# Side-chain preferences at the interface between a minibinder and a DUF4258 protein

A tryptophan sits in a loop near the C-terminus of the target, an archaeal DUF4258 domain-containing protein. From there the binding site runs across a largely hydrophobic set of strands to an arginine-rich helix. This section examines substitutions in a helical minibinder of 94 residues directed at that surface. All structures and outcomes come from computational prediction and assessment of the interface, and none is measured.

Target sequence: MLIDKIKEQILLNNYIITFHAHRRMDERGISTEDLVNLILDGSIIEDYPDSRPCPSALIAGRAGWRYCHAVVALCENHLRIITVYWPEDGEWKDNMTRRMN

Starting binder sequence: MTLREKLNEVGDITQEQGPPGPTLLNFVEHLDVIIQMAERGKLNTALMLAKEALEDAEDRYENNKDEMSPILRALNEAIIEIAKELIEEIKAAQ

The two are predicted to dock like this:
Amino acid sequence: MLIDKIKEQILLNNYIITFHAHRRMDERGISTEDLVNLILDGSIIEDYPDSRPCPSALIAGRAGWRYCHAVVALCENHLRIITVYWPEDGEWKDNMTRRMN
Amino acid sequence: MTLREKLNEVGDITQEQGPPGPTLLNFVEHLDVIIQMAERGKLNTALMLAKEALEDAEDRYENNKDEMSPILRALNEAIIEIAKELIEEIKAAQ
Repeated sequence: MLIDKIKEQILLNNYIITFHAHRRMDERGISTEDLVNLILDGSIIEDYPDSRPCPSALIAGRAGWRYCHAVVALCENHLRIITVYWPEDGEWKDNMTRRMN
Repeated sequence: MTLREKLNEVGDITQEQGPPGPTLLNFVEHLDVIIQMAERGKLNTALMLAKEALEDAEDRYENNKDEMSPILRALNEAIIEIAKELIEEIKAAQ
């Protein structure tokens, strides 16, 4: 899966935030602007090509100055935001962004 | 039958239901990724997400069960049971 196609859907405003993602964003204080910036800054760290209904990927990027993960599905005609979460230290080696004051 | 195979069967039936089913497909989509994270050893992340998925599926059932058709109730219940089984499998692997 190509990150540039995912970023293109974000820039075209051609995405849907699922119920799960919306609840997690509200609970975690992640705005839609944070989500957009996270994906536009981000890179794919895991690929799930056999996911249903569409191929999915795990994006790691910055929401503000904190490192953040988003799970997205790249469907033929749109992008779906499946969930968004703050990665747990130690489980994700690519979660290396320190807070910068 | 593996948990992912059970989930795929639930997904196929949910997709056949048309418009009332699309919300349940979001749960299937979510759980599918969580299972794959667990299979790749991201057990703490998968456990967190699976508990959230269970909570969301239970909330949907409680808030909507009186307005669901019998097939949609059964699908929502199956999603709940898959989430519970996933949580237990992750805990056992930790």

In the starting model, the binder's second helix lies across the target's strands, meeting Tyr48, Leu58, Val71 and Ile82. The following loop and the start of the third helix meet target Glu91 and Trp92, and the third helix continues past target Tyr85 to His20, Arg23, Arg24 and Arg28. The first helix reaches only target Arg52. Each trial is compared with the reference, meaning the best design up to that point, and every substitution is in the binder.

## The strand surface and the tryptophan loop

For binding to the target, Met37→Glu is predicted to be very harmful. In the reference, this second-helix methionine rests against target Leu58 and Tyr85. The variant cannot be placed on the target with confidence, so its contacts are unknown. A reasonable inference is that a carboxylate is costly to bury against these largely nonpolar side chains. Met37 is retained.

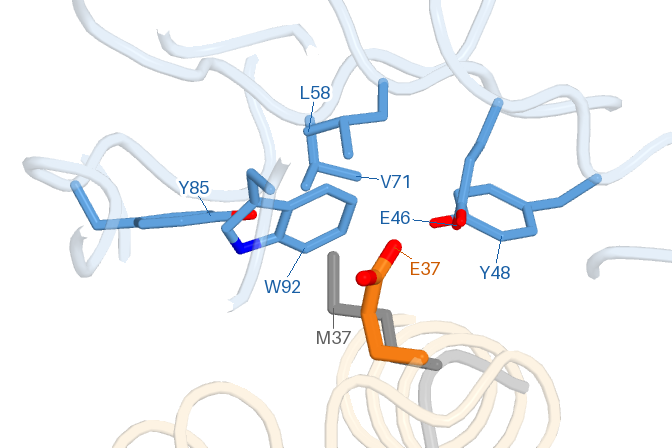
Met37→Glu, laid onto the reference pose near target Leu58, Val71 and Tyr85, with the old side chain in gray, the new one in orange and target residues in blue. The close-ups each come from a single predicted structure, whose polar contacts are dashed; the text follows the consensus of the predictions, so the two can differ.

The likely effect of Thr45→Ile is that binding gets much weaker. Near the start of the third helix, the threonine touches target Tyr85 and Trp92 and hydrogen bonds to Glu91 and Trp92, while its backbone also bonds to Glu91. Isoleucine keeps Tyr85 and reaches target Pro87 and Gly90, but makes none of those bonds. Since both side chains are β-branched, the missing hydroxyl and added bulk are plausible causes. The substitution is set aside.

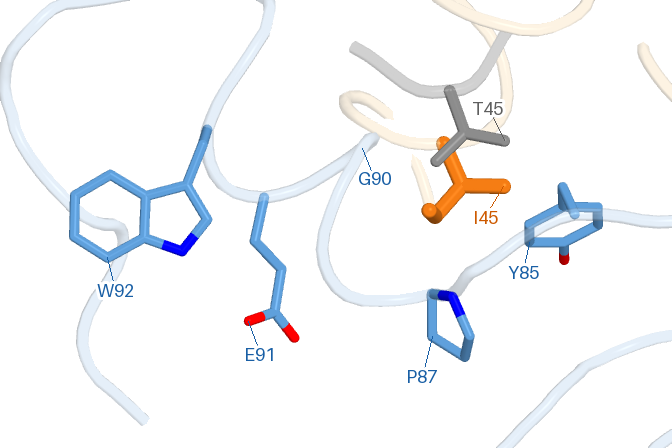
Thr45→Ile among target Tyr85, Pro87, Gly90, Glu91 and Trp92.

## Around target Arg80 and Phe19

In the Asn26→Glu + Glu29→Met variant, the modelled interaction with the target is strengthened. Both positions lie on the second helix beside target Arg80. Position 26 stays against target Thr18 and exchanges its hydrogen bond to Arg80 for a salt bridge. Position 29 gives up its own salt bridge to that arginine but still lies against target Pro53, Arg80 and Ile82, and binder Leu25 now also meets Pro53.

The charge pairing thus moves along the helix, leaving a nonpolar side chain to face the proline and isoleucine. That may be the better chemical match, although neither substitution can be credited separately. The pair is carried forward as the new reference.

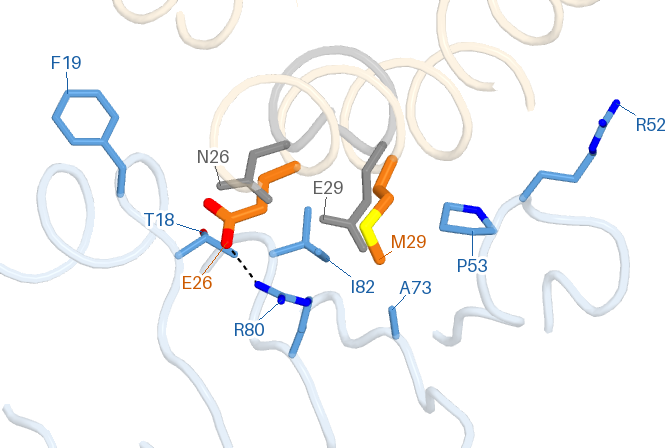
Asn26→Glu + Glu29→Met beside target Thr18, Pro53, Arg80 and Ile82.

Arg60→Tyr is predicted to be beneficial for binding. At this third-helix position, the old and new residues both contact target Phe19. An aromatic ring is probably the better partner for the phenylalanine, and removing a positive charge near the target's basic helix may also help. Elsewhere, binder Glu26 gains a hydrogen bond to the Phe19 backbone, while binder Arg4 loses one to the backbone of target Asp50. Tyr60 joins the reference.

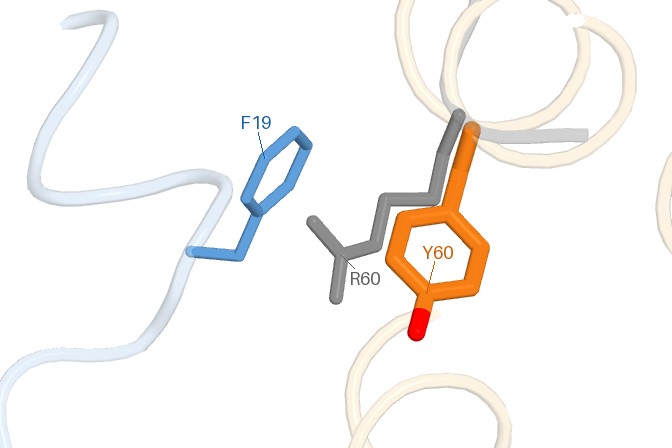
Arg60→Tyr next to target Phe19.

## Polar margins and the tryptophan loop

The likely effect of Asp32→Thr is that binding gets neither stronger nor weaker. On the second helix, the aspartate both touches target Ser51 and hydrogen bonds to it, whereas threonine only touches it. The bond therefore appears to contribute little, perhaps because water can satisfy the serine about as well. The reference keeps Asp32.

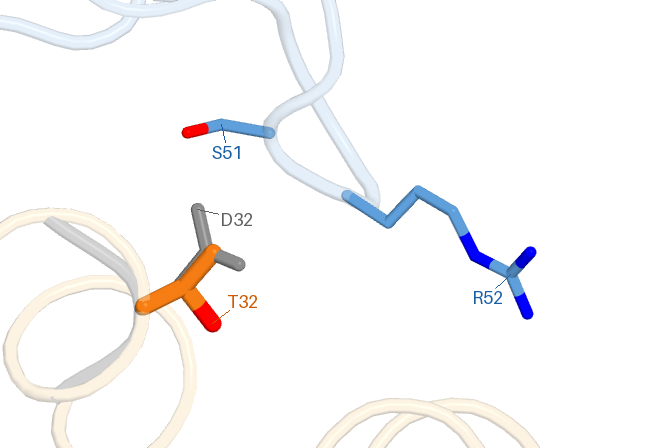
Asp32→Thr with target Ser51 and Arg52.

In the Lys42→Asn + Glu52→Trp variant, the computed interaction is weakened. In the binder's loop, Lys42 lies against target Glu91 and Trp92, whereas asparagine hydrogen bonds to target Glu46. On the third helix, Glu52 touches target Arg24 and forms a salt bridge with Arg28. Tryptophan spreads over these arginines and target Tyr85 but cannot balance their charge. Binder Asp32 and Gln36 also lose their hydrogen bonds to target Ser51.

The cost could come from the lost salt bridge, the altered loop contacts or both, and the trial cannot separate them. Neither substitution is kept.

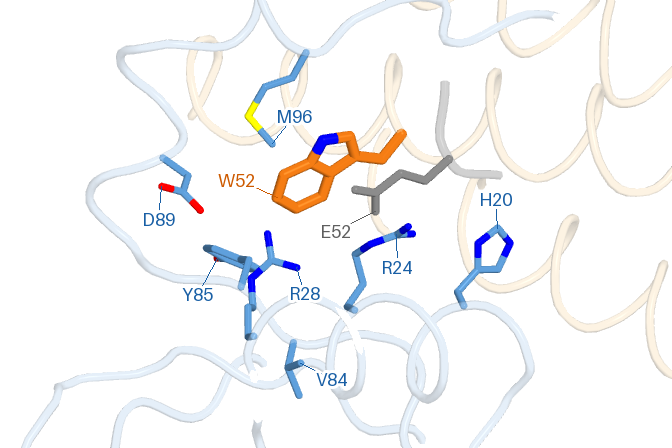
Glu52→Trp near target His20, Arg24, Arg28 and Tyr85.

For binding to the target, Gln36→Lys is expected to be inconsequential. The second-helix glutamine rests on target Tyr48 and hydrogen bonds to Ser51. Lysine stays on the tyrosine but forms a salt bridge with target Asp50 in place of that bond. One polar interaction seems to stand in for another, and Gln36 remains.

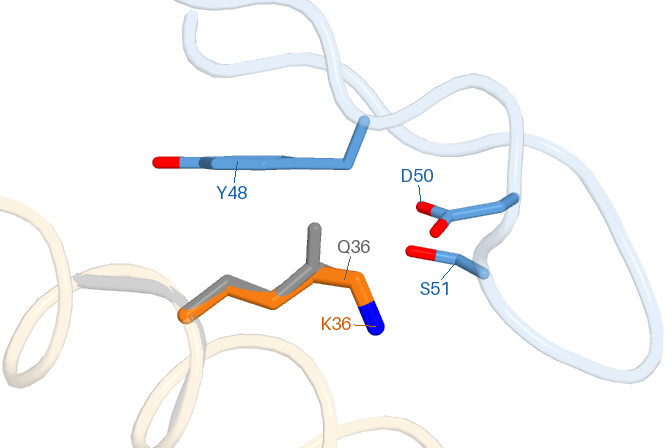
Gln36→Lys beside target Tyr48, Asp50 and Ser51.

The likely effect of Thr45→Met is that binding gets weaker. Methionine contacts target Tyr85 and Pro87 but loses the threonine's hydrogen bonds to Glu91 and Trp92. The disturbance extends to binder Leu43 and Asn44, whose backbones no longer bond to Glu91. Both a branched and a flexible hydrophobic replacement fare poorly here, which suggests that this target loop needs a small hydroxyl-bearing partner. Thr45 stays.

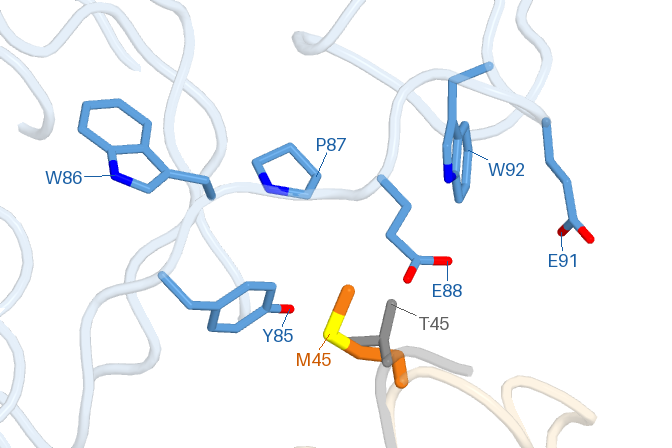
Thr45→Met among target Tyr85, Pro87, Glu91 and Trp92.

## The surface between target His20 and Ile82

In the Asp56→His variant, the predicted interaction is preserved. On the third helix, Asp56 hydrogen bonds to target His20 and forms salt bridges with Arg23 and Arg24. Histidine keeps the hydrogen bond, loses the salt bridges and settles against target Phe19, while binder Glu26, Phe27 and Tyr60 lose their contacts with that residue. The contacts do not readily explain why so much rearrangement has so little effect. The reference is unchanged.

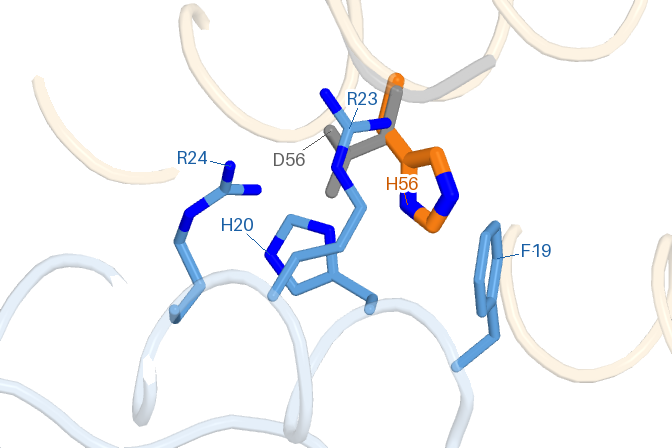
Asp56→His facing target Phe19, His20, Arg23 and Arg24.

Glu26→Tyr is predicted to be harmful to binding. The glutamate pairs with target Arg80 and hydrogen bonds to the backbone of Phe19. Tyrosine gives up both, although it stays against target Thr18, reaches Ile82 and bonds to the Ile82 backbone. Nearby, binder Phe27 shifts from target Phe19 to His20, and binder His30 loses contact with His20. The new interactions apparently fail to make up for the lost charge pair and the disturbed neighbours, so Glu26 is retained.

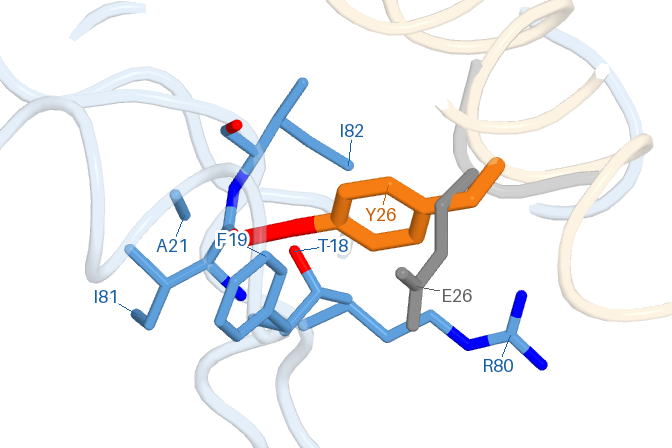
Glu26→Tyr near target Thr18, Phe19, Arg80 and Ile82.

With Leu25→Phe + Glu26→Asp, binding is likely to be neither stronger nor weaker. Phenylalanine lies against target Pro53 as leucine does. The shorter acid keeps the contact with target Thr18 and the salt bridge to Arg80, but not the bond to the Phe19 backbone. Taken with the tyrosine result, this suggests that charge matters more than reach at position 26, although the paired substitutions could mask each other. They are not carried forward.

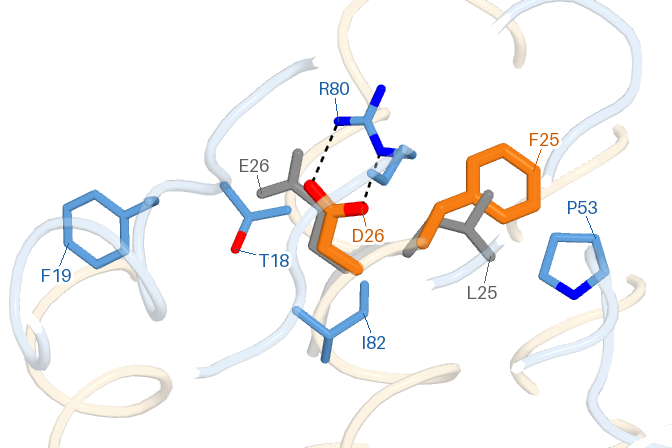
Leu25→Phe + Glu26→Asp with target Thr18, Phe19, Pro53 and Arg80.

In the His30→Leu variant, the modelled interaction with the target is strengthened. Leucine meets the same target residues as the second-helix histidine it replaces: His20, Ile82 and Thr83. Elsewhere, binder Asp56 no longer lies closely against His20, though their hydrogen bond persists. No new contact accounts for the gain. Leucine may simply fit better beside the isoleucine, with no polar ring nitrogens to strip of water. Leu30 enters the reference.

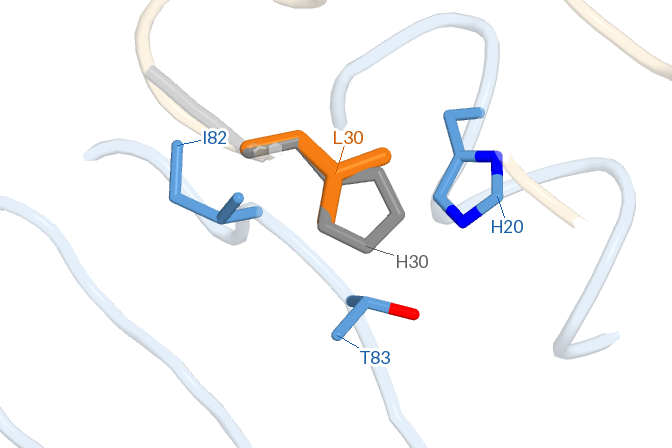
His30→Leu among target His20, Ile82 and Thr83.

## Along the arginine-rich helix

For binding to the target, Met48→Tyr is computed to be inconsequential. This third-helix methionine lies against target Tyr85, whereas the tyrosine replacing it hydrogen bonds to target Arg28. The exchange of a nonpolar contact for a polar one appears roughly even, and the binder keeps Met48.

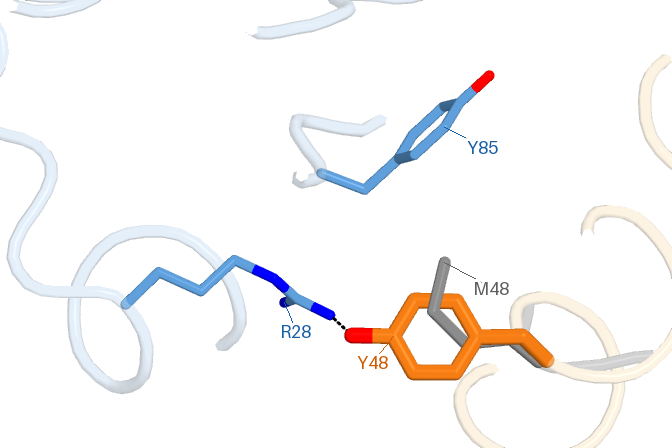
Met48→Tyr with target Arg28 and Tyr85.

The likely effect of Ala53→Leu is that binding stays about the same. The third-helix alanine only grazes target His20, and leucine does no more despite its size. Added hydrophobic bulk presumably offers little where it does not engage the target. Ala53 remains.

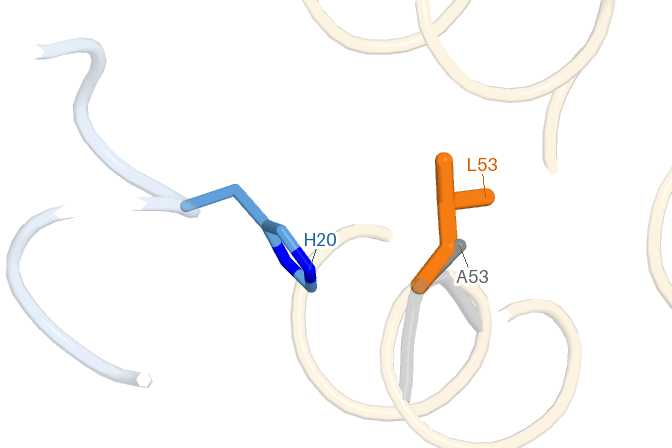
Ala53→Leu near target His20.

In the Glu52→Asp variant, the predicted interaction is preserved. Both acids touch target Arg24, pair with Arg28 and sit close to the like charge of target Glu27. Aspartate adds a salt bridge to Arg24, as does binder Glu55, without a clear benefit. Further ion pairs may be worth little once an acid already faces these arginines. The reference keeps Glu52.

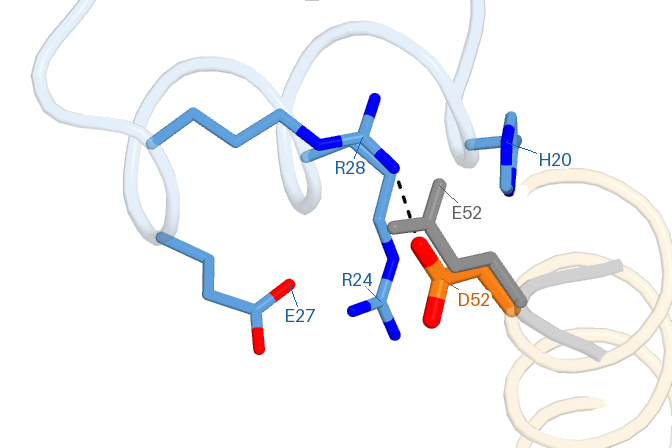
Glu52→Asp facing target His20, Arg24, Glu27 and Arg28.

## Contacts with target Tyr48 and Phe19

Val33→Ile is expected to be inconsequential for binding. Either side chain extends from the second helix to target Tyr48 and Val71. With isoleucine, binder Asp32 and Gln36 lose their hydrogen bonds to target Ser51, which is again consistent with a minor role for those bonds. The extra carbon is tolerated without evident gain, and Val33 stays.

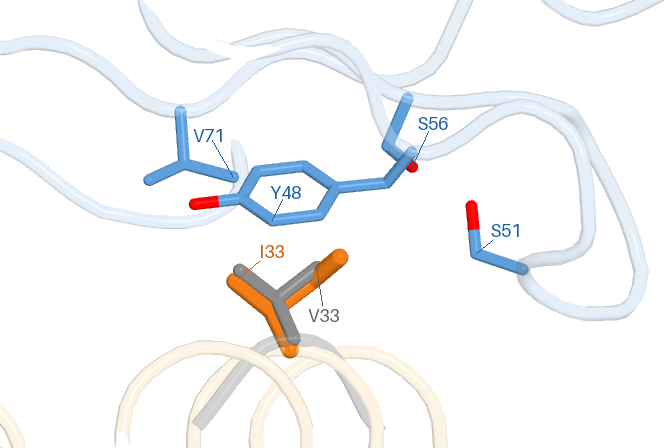
Val33→Ile among target Tyr48, Ser51, Ser56 and Val71.

The likely effect of Tyr60→Phe is that binding gets neither stronger nor weaker. Both rings rest against target Phe19. Because the substitution removes only the hydroxyl, it supports the inference that tyrosine's advantage over arginine comes from its uncharged aromatic ring. Tyr60 is retained.

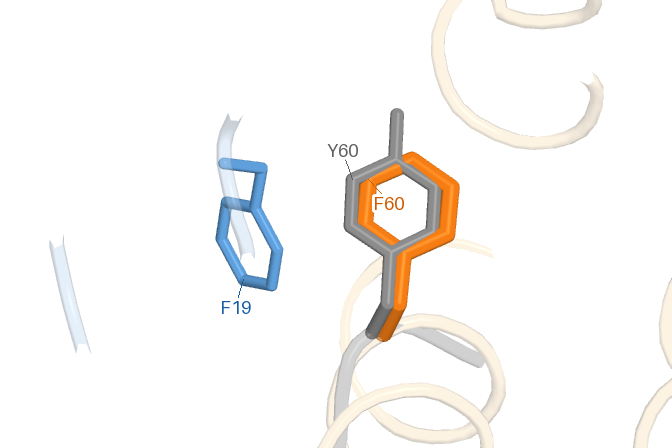
Tyr60→Phe next to target Phe19.

## The interface as a whole

The best design carries Asn26→Glu + Glu29→Met + His30→Leu + Arg60→Tyr. Its predicted binding is far better than that of the starting design, and its interface is modelled with confidence.

Final binder sequence: MTLREKLNEVGDITQEQGPPGPTLLEFVMLLDVIIQMAERGKLNTALMLAKEALEDAEDYYENNKDEMSPILRALNEAIIEIAKELIEEIKAAQ

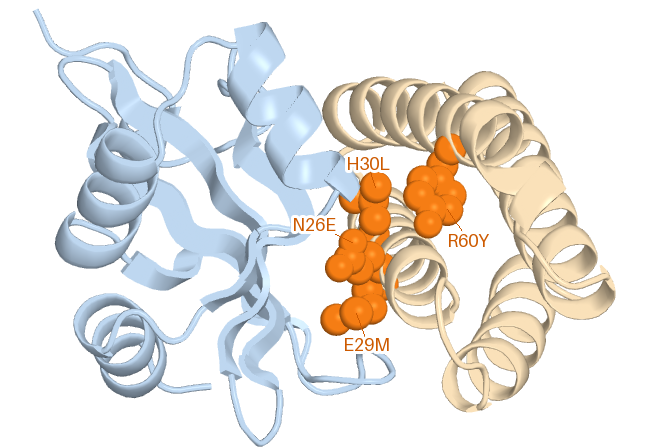
The whole final complex, with the target in pale blue, the binder in pale orange and the side chains that differ from the start as orange spheres.

The predictions favor a binder that presents nonpolar side chains to the target's strands: Met29 and Leu30 around target Ile82, valine or isoleucine at position 33 against target Tyr48 and Val71, and Met37 against target Leu58. Around this patch they favor an acid at position 26 for target Arg80, an aromatic ring at position 60 for target Phe19, and threonine at position 45 to hydrogen bond with target Glu91 and Trp92. Binder positions 32, 36, 48, 53 and 56 each tolerate the alternative tried, and either acid serves at position 52.

The changes to avoid are, above all, a negative charge at position 37 and a larger hydrophobic residue at position 45. Tyrosine at position 26 and the combination of Asn42 with Trp52 are also disfavored. Overall, predicted binding appears to depend less on adding contacts than on matching each side chain to the chemistry of the surface it faces.